# Designing an antibody Fv against a bacterial DUF503 domain-containing protein

Target sequence: MFTGICRLDLMLHGSGSLKDKRRILKSIIEKLKNRYNVSVAEVGSNDKWQTASIGVSTVSNSRLQTDRVLDAVIRFVETDVRVEITYCHRETI

Starting Fv, numbered sequentially along each chain: VH: QVQLVQSGGEVKKPGASVKVSCKASGYTFFSQRLSWVRQAPGQGLEWMGWIKLGKGYANYEQKFQGRVTMTTDTSTGTAYMELRSLTSDDTAVYYCARRPPPTRGGSIYIGMGVWGQGTTVTVSS VL: DIQLTQSPDSLAVSLGERATINCKSSQSLLNSLRGMYALAWYQQKPGQPPKLLIYWFSNRASGVPDRFSGSGSGTDFTLTISSLQAEDVAVYYCQQNYSSHRTFGGGTKVDIK

Modelled complex:
Amino acid sequence: MFTGICRLDLMLHGSGSLKDKRRILKSIIEKLKNRYNVSVAEVGSNDKWQTASIGVSTVSNSRLQTDRVLDAVIRFVETDVRVEITYCHRETI
Amino acid sequence: QVQLVQSGGEVKKPGASVKVSCKASGYTFFSQRLSWVRQAPGQGLEWMGWIKLGKGYANYEQKFQGRVTMTTDTSTGTAYMELRSLTSDDTAVYYCARRPPPTRGGSIYIGMGVWGQGTTVTVSS
Amino acid sequence: DIQLTQSPDSLAVSLGERATINCKSSQSLLNSLRGMYALAWYQQKPGQPPKLLIYWFSNRASGVPDRFSGSGSGTDFTLTISSLQAEDVAVYYCQQNYSSHRTFGGGTKVDIK
């Protein structure tokens, strides 16, 4: 059993308010859940509307499959024009 | 090992267009964003914009809006920057650049650690 | 747009002596999630592309010698070369990575006296 985790720190270039931030994050989180076998949530952020962090986890019988899911998640978020990844930490346990 | 290999130098007349290519070699990157930077002779670095690979979405500096088109060919792993309506002020070395690929234990997503060799474009009558 | 002002424009330093280059930003570059400033430093030698030296204002990139260090706070940043070597003759640029519209400082040329 292999568990993949990653944390993505984001700059939200399309956000003009905390309401906009929540809408953008909710959109990204729902898209990730619908496309990949992952658990996803916002982590570590408070009242700053230009920045956020999300946590992602996945489990598989294959290290290769686990790594591929994390790769796909990172690429999916990187293509979103509303955000920019400023830091990525990932592990496969 | 990751390299960005650019097309060769070009001489153009005013009013013409130039299309510079940038091909990634080596292993596949996580980052799908490629930036273009130019440098006129004796001048500093000037950021032109970026393109997000895969989606083909580009964001240009206002100075270049309307004159620049950035595209990709995902089948060859090649990005292109086309600059139209050239003037002598566009004489410069044009670079493509990107963030380093993420590592397994963590990733640094600021700074451009991977650069092409540069493409010299000379605009003269 | 975020303006970066480098000083001095040029600098001549004897071999083995300390070189100090300043970069001032028109606004804070603090990333509150990271607790660090989104500033990078590059070295460029004639006929070569820029080479990344420093990221997140103070972290050395892989393969960069220990004599290079970055520091700063607020809007004021410094690149220091503790003991100048002949191969350090180059132009140095700061770059902000806080905004999606990246900007560079004007550059500082470092020569041997």
């Amino acid at each position: 059993m292999f568990t993949g985790i990653c944390r993505l720190d984001l700059m939200l270039h399309g956000s003009g308010s905390l309401k906009d931030k929540r809408r953008i994050l909710k959109s990204i989180i729902e898209k990730l859940k619908n496309r990949y076998n992952v658990s996803v949530a916002e982590v570590g952020s408070n009242d700053k509307w230009q920045t956020a962090s999300i946590g992602v986890s996945t489990v598989s019988n294959s290290r290769l499959q686990t790594d591929r899911v994390l790769d796909a998640v990172i690429r999916f978020v990187e293509t979103d024009v509303r955000v920019e990844i400023t830091y990525c930490h990932r592990e496969t346990i | 090992q990751v390299q960005l290999v650019q097309s060769g130098g070009e001489v153009k007349k005013p009013g013409a267009s130039v299309k510079v290519s940038c091909k990634a070699s080596g292993y596949t990157f996580f980052s799908q964003r490629l930036s273009w930077v130019r440098q006129a002779p004796g001048q500093g670095l000037e950021w032109m914009g970026w393109i997000k690979l895969g989606k083909g979405y580009a964001n240009y500096e206002q100075k270049f809006q309307g004159r620049v088109t950035m595209t990709t060919d995902t089948s060859t792993g090649t990005a292109y920057m086309e600059l139209r309506s050239l003037t002598s002020d566009d004489t410069a070395v044009y670079y493509c650049a990107r963030r380093p690929p993420p590592t397994r234990g963590g990733s640094i997503y600021i700074g451009m650690g991977v650069w092409g060799q540069g493409t010299t474009v000379t605009v003269s009558s | 747009d975020i303006q970066l002002t480098q000083s001095p424009d040029s600098l001549a330093v004897s071999l083995g002596e300390r070189a100090t280059i300043n970069c001032k930003s028109s606004q804070s570059l603090l990333n509150s999630l990271r607790g660090m400033y989104a500033l990078a430093w590059y070295q460029q030698k004639p006929g070569q592309p820029p080479k990344l030296l420093i990221y997140w204002f103070s972290n050395r990139a892989s393969g960069v010698p220990d004599r290079f260090s970055g520091s700063g706070s607020g809007t004021d940043f410094t690149l220091t070369i503790s003991s100048l070597q002949a191969e350090d003759v180059a132009v140095y640029y700061c770059q902000q990575n806080y905004s999606s519209h990246r900007t560079f400082g004007g550059g500082t040329k470092v020569d041997i006296k």

All structures here are predictions, and every verdict on binding is computed from them rather than measured.

## Across the CDRs

Q: True or false: relative to the starting design, the first parent, VH S31D, R33K and T103D would favor binding.

A: False; predicted binding is about the same, so the parent stays. VH K33 forms a salt bridge with target E84, where arginine only packed, and neighboring CDR1 residues gain packing. However, VH D31 puts a negative charge beside target E78, which may offset those gains. VH D103 makes no steady contact.

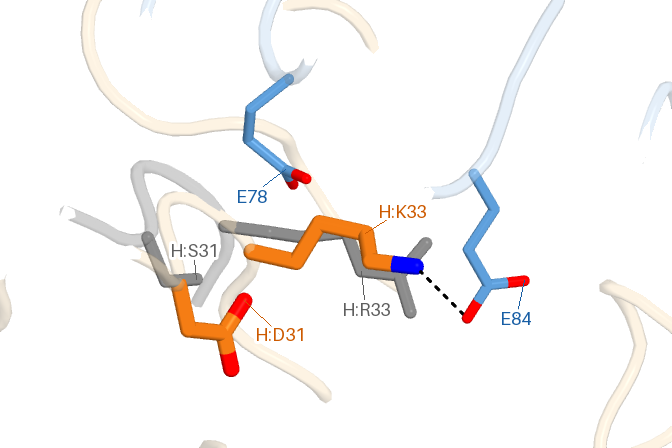
VH R33K and S31D near target E78 and E84, with old side chains gray, new ones orange and target residues blue. Each close-up shows one of several predicted models, with close polar atoms joined by dashes; the text follows the consensus of the predictions, so the two can differ.

Q: Tell me if VH Y57F and R104Q with VL Y98S compromise binding.

A: Yes, predicted binding suffers. In the parent, VH Y57 rests on target V81, VH R104 pairs with target D67, and VL Y98 grazes target M11 and H13. The replacements remove a hydroxyl, a charge and a ring, but the mutant cannot be placed reliably, so the cause is unclear.

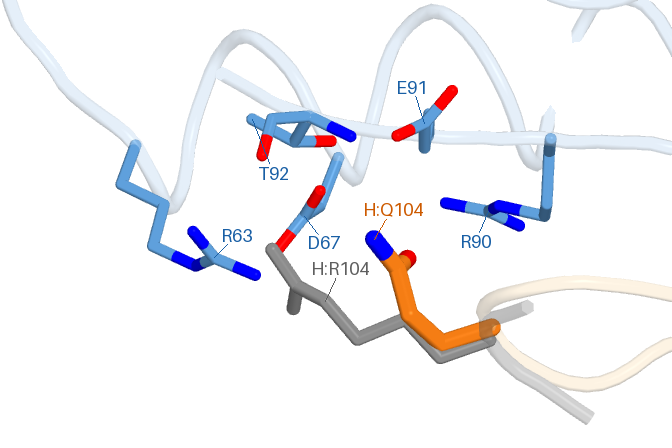
VH R104Q with target R63, D67, R90, E91 and T92.

Q: Would VH Y57E with VL R34L count as affinity-maturing?

A: No, predicted affinity erodes. Glutamate seems a poor substitute for a ring lying on hydrophobic target V81, and leucine replaces an arginine that packs against target Y87. The mutant's position on the target is again uncertain, and neither replacement can be singled out.

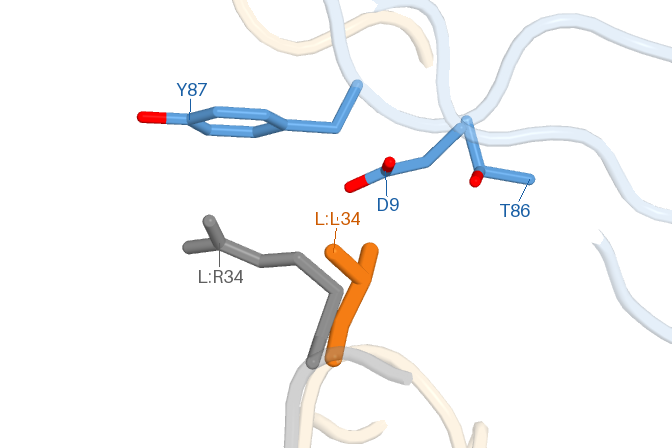
VL R34L with target D9, T86 and Y87.

Q: True or false: VH S31L with VL Y98R and S99N would favor binding.

A: False; the mutant is predicted to bind less well. All three original residues make only glancing contact: VH S31 with target E78, VL Y98 with target M11 and H13, and VL S99 with target H13. No dependable binding arrangement emerges, and such faint contacts do not explain the loss.

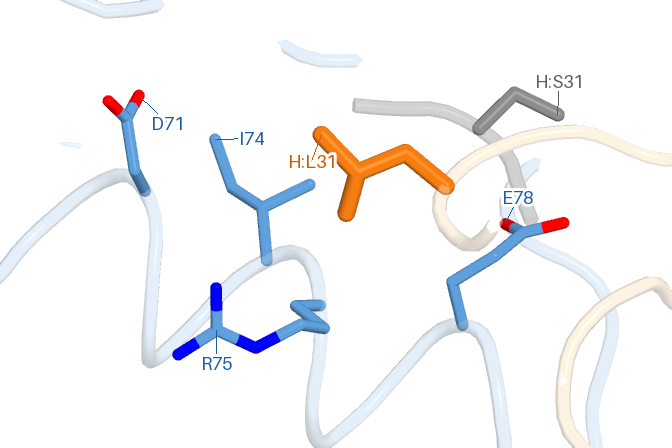
VH S31L with target D71, I74, R75 and E78.

Q: Do VH R33Y and VL L33V compromise binding?

A: No, predicted binding is intact but no better, and the parent stays. VH Y33 keeps the packing on target E84, reaches target H13 and hydrogen-bonds to the backbone of target V83. VL V33 adds target D9 and S53 to the leucine's contacts with target T51 and A52. More contacts do not necessarily make a better design.

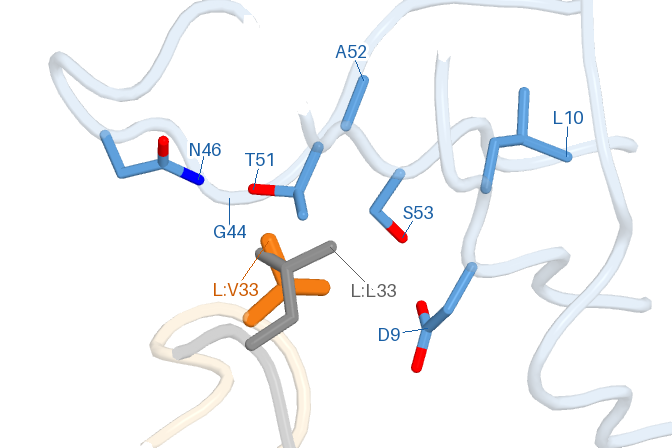
VL L33V with target D9, L10, G44, N46, T51, A52 and S53.

## VH CDR3 and the target's I85–R90 strand

Q: Would VH F29Y, R104I and G106E mature affinity?

A: No, predicted affinity stays flat, and the parent is kept. VH Y29 sits more closely against target R75, while VH I104 trades the salt bridge to target D67 for packing on target R90. VH E106, like the glycine, only brushes the strand. The D67 bridge therefore appears replaceable.

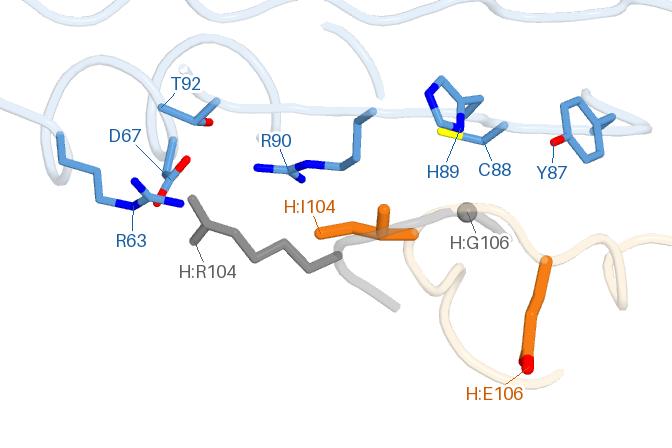
VH R104I and G106E with target R63, D67, Y87, C88, H89, R90 and T92.

Q: True or false: VH Y109N would favor binding.

A: True in the prediction, and this mutant becomes the parent. The tyrosine lay across target I85, T86 and C88, whereas the asparagine has no steady contact. New backbone-to-backbone hydrogen bonds appear, from VH G106 to target C88 and from VH I108 to target T86. Removing the bulky ring probably lets the loop pair with the strand, much as neighbors do in a β-sheet.

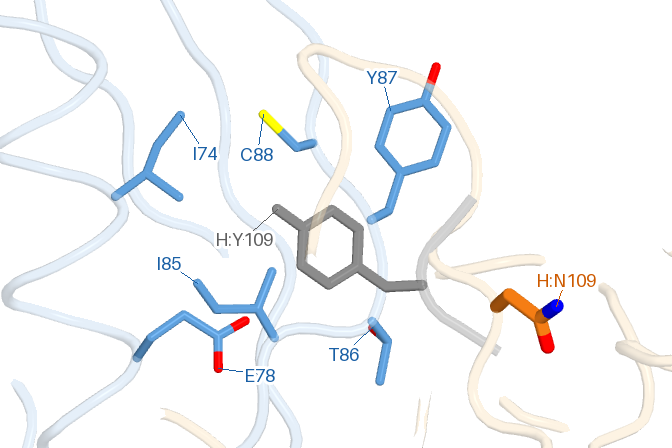
VH Y109N with target I74, E78, I85, T86, Y87 and C88.

Q: Tell me if VH S31D, P102I and I108V compromise binding.

A: They don't; they strengthen predicted binding, and all three pass to the new parent. VH P102 hardly reached target E78, but isoleucine packs against target E78, I85 and C88. VH V108 retains its predecessor's packing on target I85 through Y87 and the backbone bond to T86. VH D31 again sits near the like charge of target E78. The added hydrophobic packing is a plausible source of the gain, though it is not tested alone.

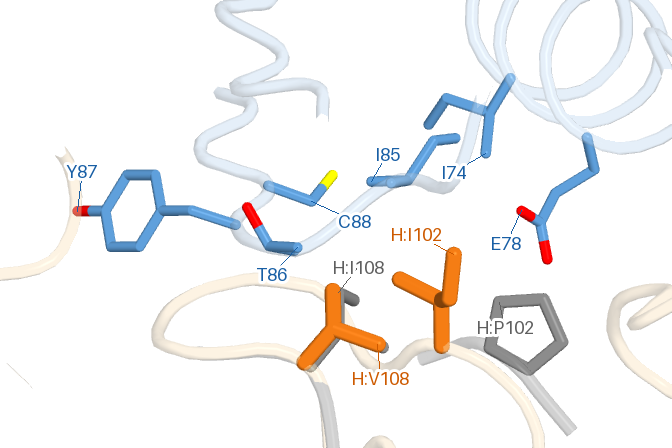
VH I108V and P102I with target I74, E78, I85, T86, Y87 and C88.

## The CDR1 loops and the tip of VH CDR3

Q: Would VH F30L with VL R34K be considered affinity-maturing?

A: No, computed affinity falls. VH L30 gives up the phenylalanine's packing on target R75 and just grazes target T79. VL R34, although near positive target R7, formed a salt bridge with target D9 and packed on target T86 and Y87. Lysine keeps the charge but loses the bridge and most of that packing. Either replacement could be responsible.

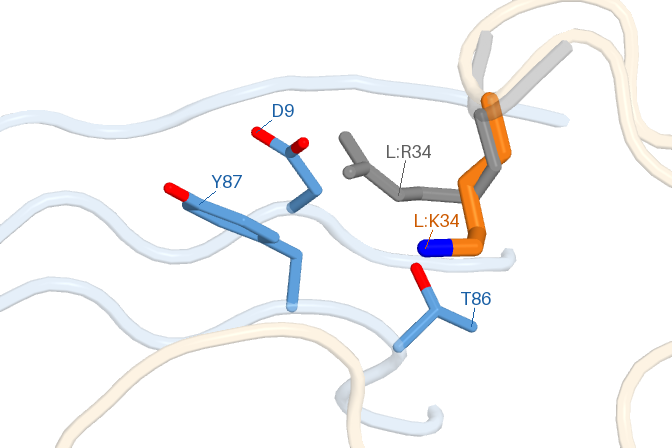
VL R34K with target D9, T86 and Y87.

Q: True or false: VH T103R and S107P would favor binding.

A: True; predicted binding improves, and both enter the parent. VH P107 packs on target Y87, which serine only skimmed, and its ring may steady the loop. VH 103 has no steady contact before or after. VL W56 gains target Y87, VL Y98 gains target M11, and VH N109 now meets target T86. These gains apparently outweigh losses that include the bonds from VH R99 to target E84 and I85.

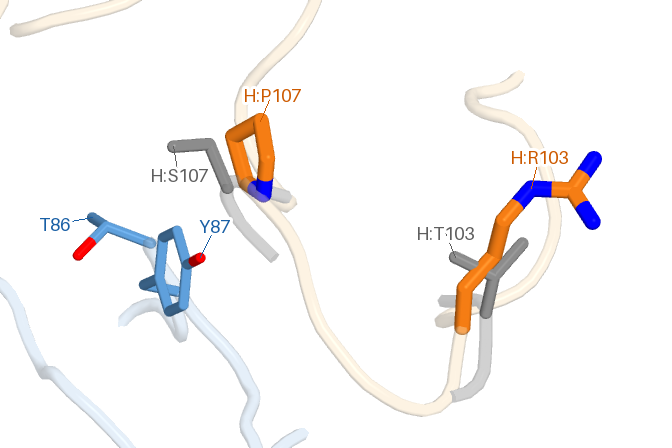
VH S107P and T103R with target T86 and Y87.

Q: Do VH F30P and G106V compromise binding?

A: Yes, predicted binding drops sharply. VH 30 makes only faint contact either way, but VH V106 loses the glycine's backbone bond to target C88, which passes to VH G105. The recently gained contacts of VH N109, VL W56 and VL Y98 disappear. Branched valine may shift the loop along the strand, although the proline could also contribute.

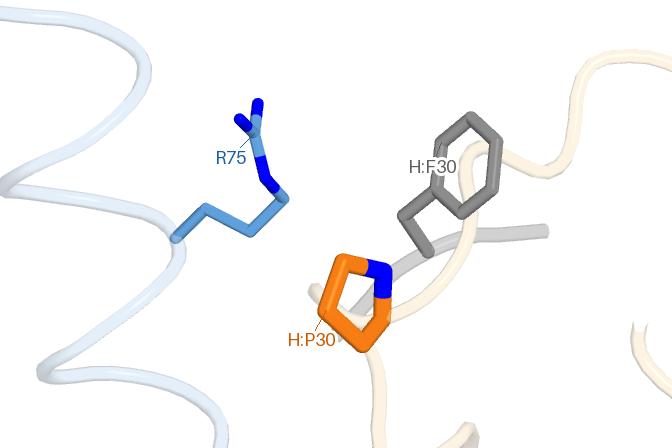
VH F30P near target R75, with the old binder laid onto the new pose.

Q: Would VH G105T and P107I with VL R34L mature affinity?

A: No, modelled affinity declines. VH T105 packs on target H89 and hydrogen-bonds to the backbone of target R90, where glycine made little contact. VH I107 still meets target Y87, but lacks proline's rigidity. VL L34 packs on target T86 and Y87 but cannot pair with target D9, and VL W56 moves from target Y87 to T86. The decline cannot be assigned to one replacement.

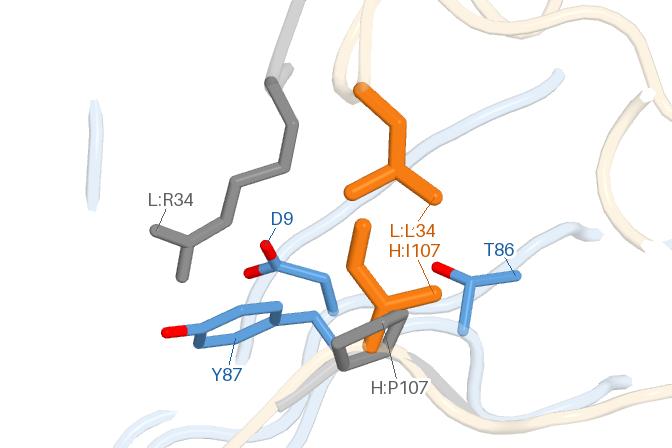
VL R34L and VH P107I with target D9, T86 and Y87.

## The CDR2 and CDR3 loops and VL CDR1

Q: True or false: VH K52F and I102Y with VL R34K would favor binding.

A: False; predicted binding is essentially unaffected, and the parent stays. VH F52 still packs on target T79 and V81, but cannot make lysine's hydrogen bonds to the backbone of target E78 and D80. VH Y102 keeps target I74 and loses C88. VL K34 loses the bridge to target D9 and lies near positive target R7. The contacts do not explain why this costs so little, but that bridge seems not to be essential.

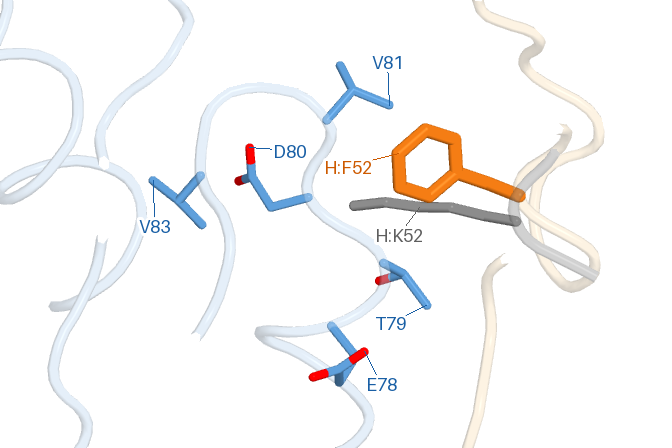
VH K52F with target E78, T79, D80, V81 and V83.

Q: Tell me if VH G106W and VL R34W compromise binding.

A: Yes, the predicted loss is large. Tryptophans replace the glycine that bonds to the backbone of target C88 and the arginine that meets target D9 and Y87. Crowding near the strand is plausible, but the mutant has no trustworthy placement from which to confirm it.

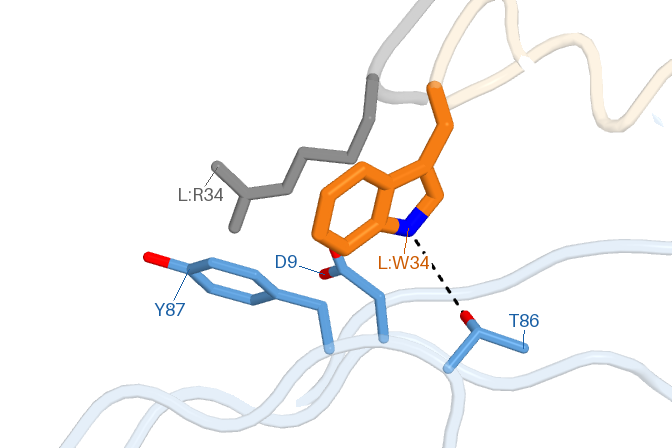
VL R34W with target D9, T86 and Y87.

Q: Would VH G105S and G113A be considered affinity-maturing?

A: Yes, predicted affinity rises, and the mutant becomes the parent. VH S105 turns a glancing contact into packing on target H89 and a hydrogen bond to the backbone of target R90. Threonine made the same contacts in a losing mutant, which may have suffered from its other replacements. VH 113 has no steady contact either way, though alanine could help by stiffening the loop's base.

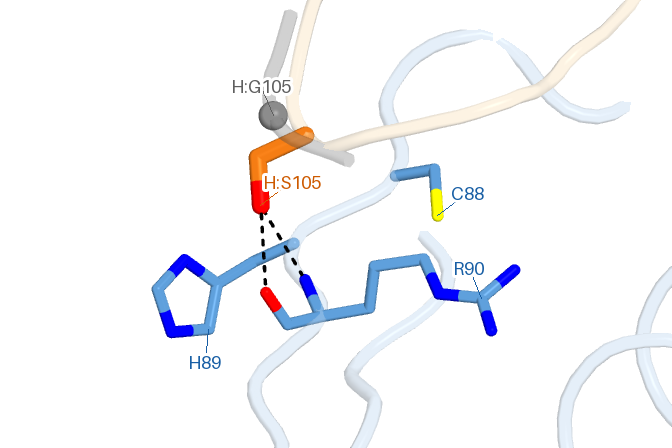
VH G105S with target C88, H89 and R90.

Q: True or false: VH R99N and G106Y with VL R102K would favor binding.

A: False; predicted binding is far weaker. VH N99 loses the arginine's salt bridge to target E78, while VL K102 preserves the one to target E84. VH Y106 keeps the backbone bond to target C88, and VL W56 slides from target Y87 to T86. The lost charge, the added bulk or both may be responsible.

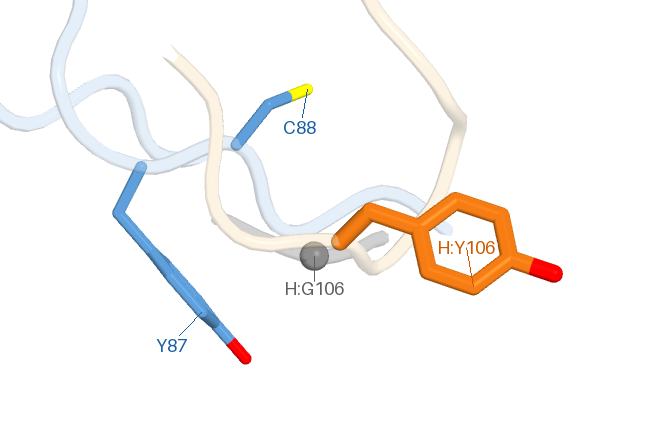
VH G106Y with target Y87 and C88.

## The whole interface

The best design carries VH S31D, P102I, T103R, G105S, S107P, I108V, Y109N and G113A, with VL unchanged. Its interface is confidently modelled, and it is predicted to bind far better than the starting Fv.

Final sequence: VH: QVQLVQSGGEVKKPGASVKVSCKASGYTFFDQRLSWVRQAPGQGLEWMGWIKLGKGYANYEQKFQGRVTMTTDTSTGTAYMELRSLTSDDTAVYYCARRPPIRRSGPVNIGMAVWGQGTTVTVSS VL: DIQLTQSPDSLAVSLGERATINCKSSQSLLNSLRGMYALAWYQQKPGQPPKLLIYWFSNRASGVPDRFSGSGSGTDFTLTISSLQAEDVAVYYCQQNYSSHRTFGGGTKVDIK

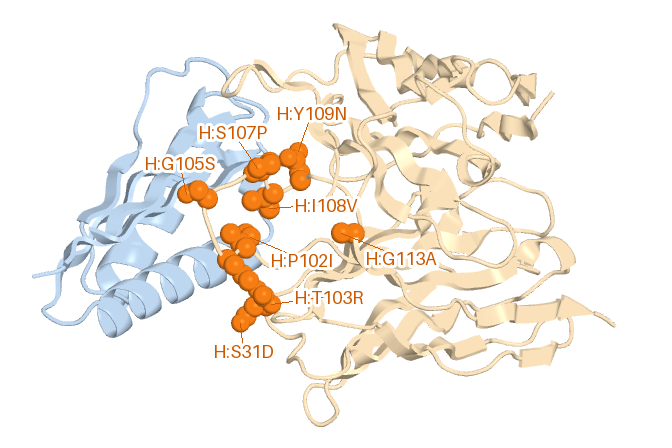
The final complex, with the target pale blue, the binder pale orange and side chains that differ from the start shown as orange spheres.

The predictions favor a VH CDR3 that lies along the target's I85–R90 strand, with VH G106 and V108 bonding backbone to backbone with target C88 and T86. Asparagine does better than bulky tyrosine at VH 109, the only replacement tested alone. The favored combinations put a small hydroxyl side chain at VH 105 for target H89 and R90, proline at VH 107 against target Y87, and aliphatic side chains at VH 102 and 108 for target I74, C88 and I85.

Around this core, the best model offers positive charges to the target's acids: VH R33 and R99 to E78, VH R33 and VL R102 to E84, and VL R34 to D9. Aromatic VH Y57, VL W56 and VL Y98 cover target V81, Y87 and M11, respectively.

The predictions argue most against valine or aromatic residues at VH 106, although these always came with other replacements and glutamate was tolerated before the loop paired with the strand. Replacing VH Y57, VH R99 or VL R34 also calls for caution, since no mutant that did so improved on its parent.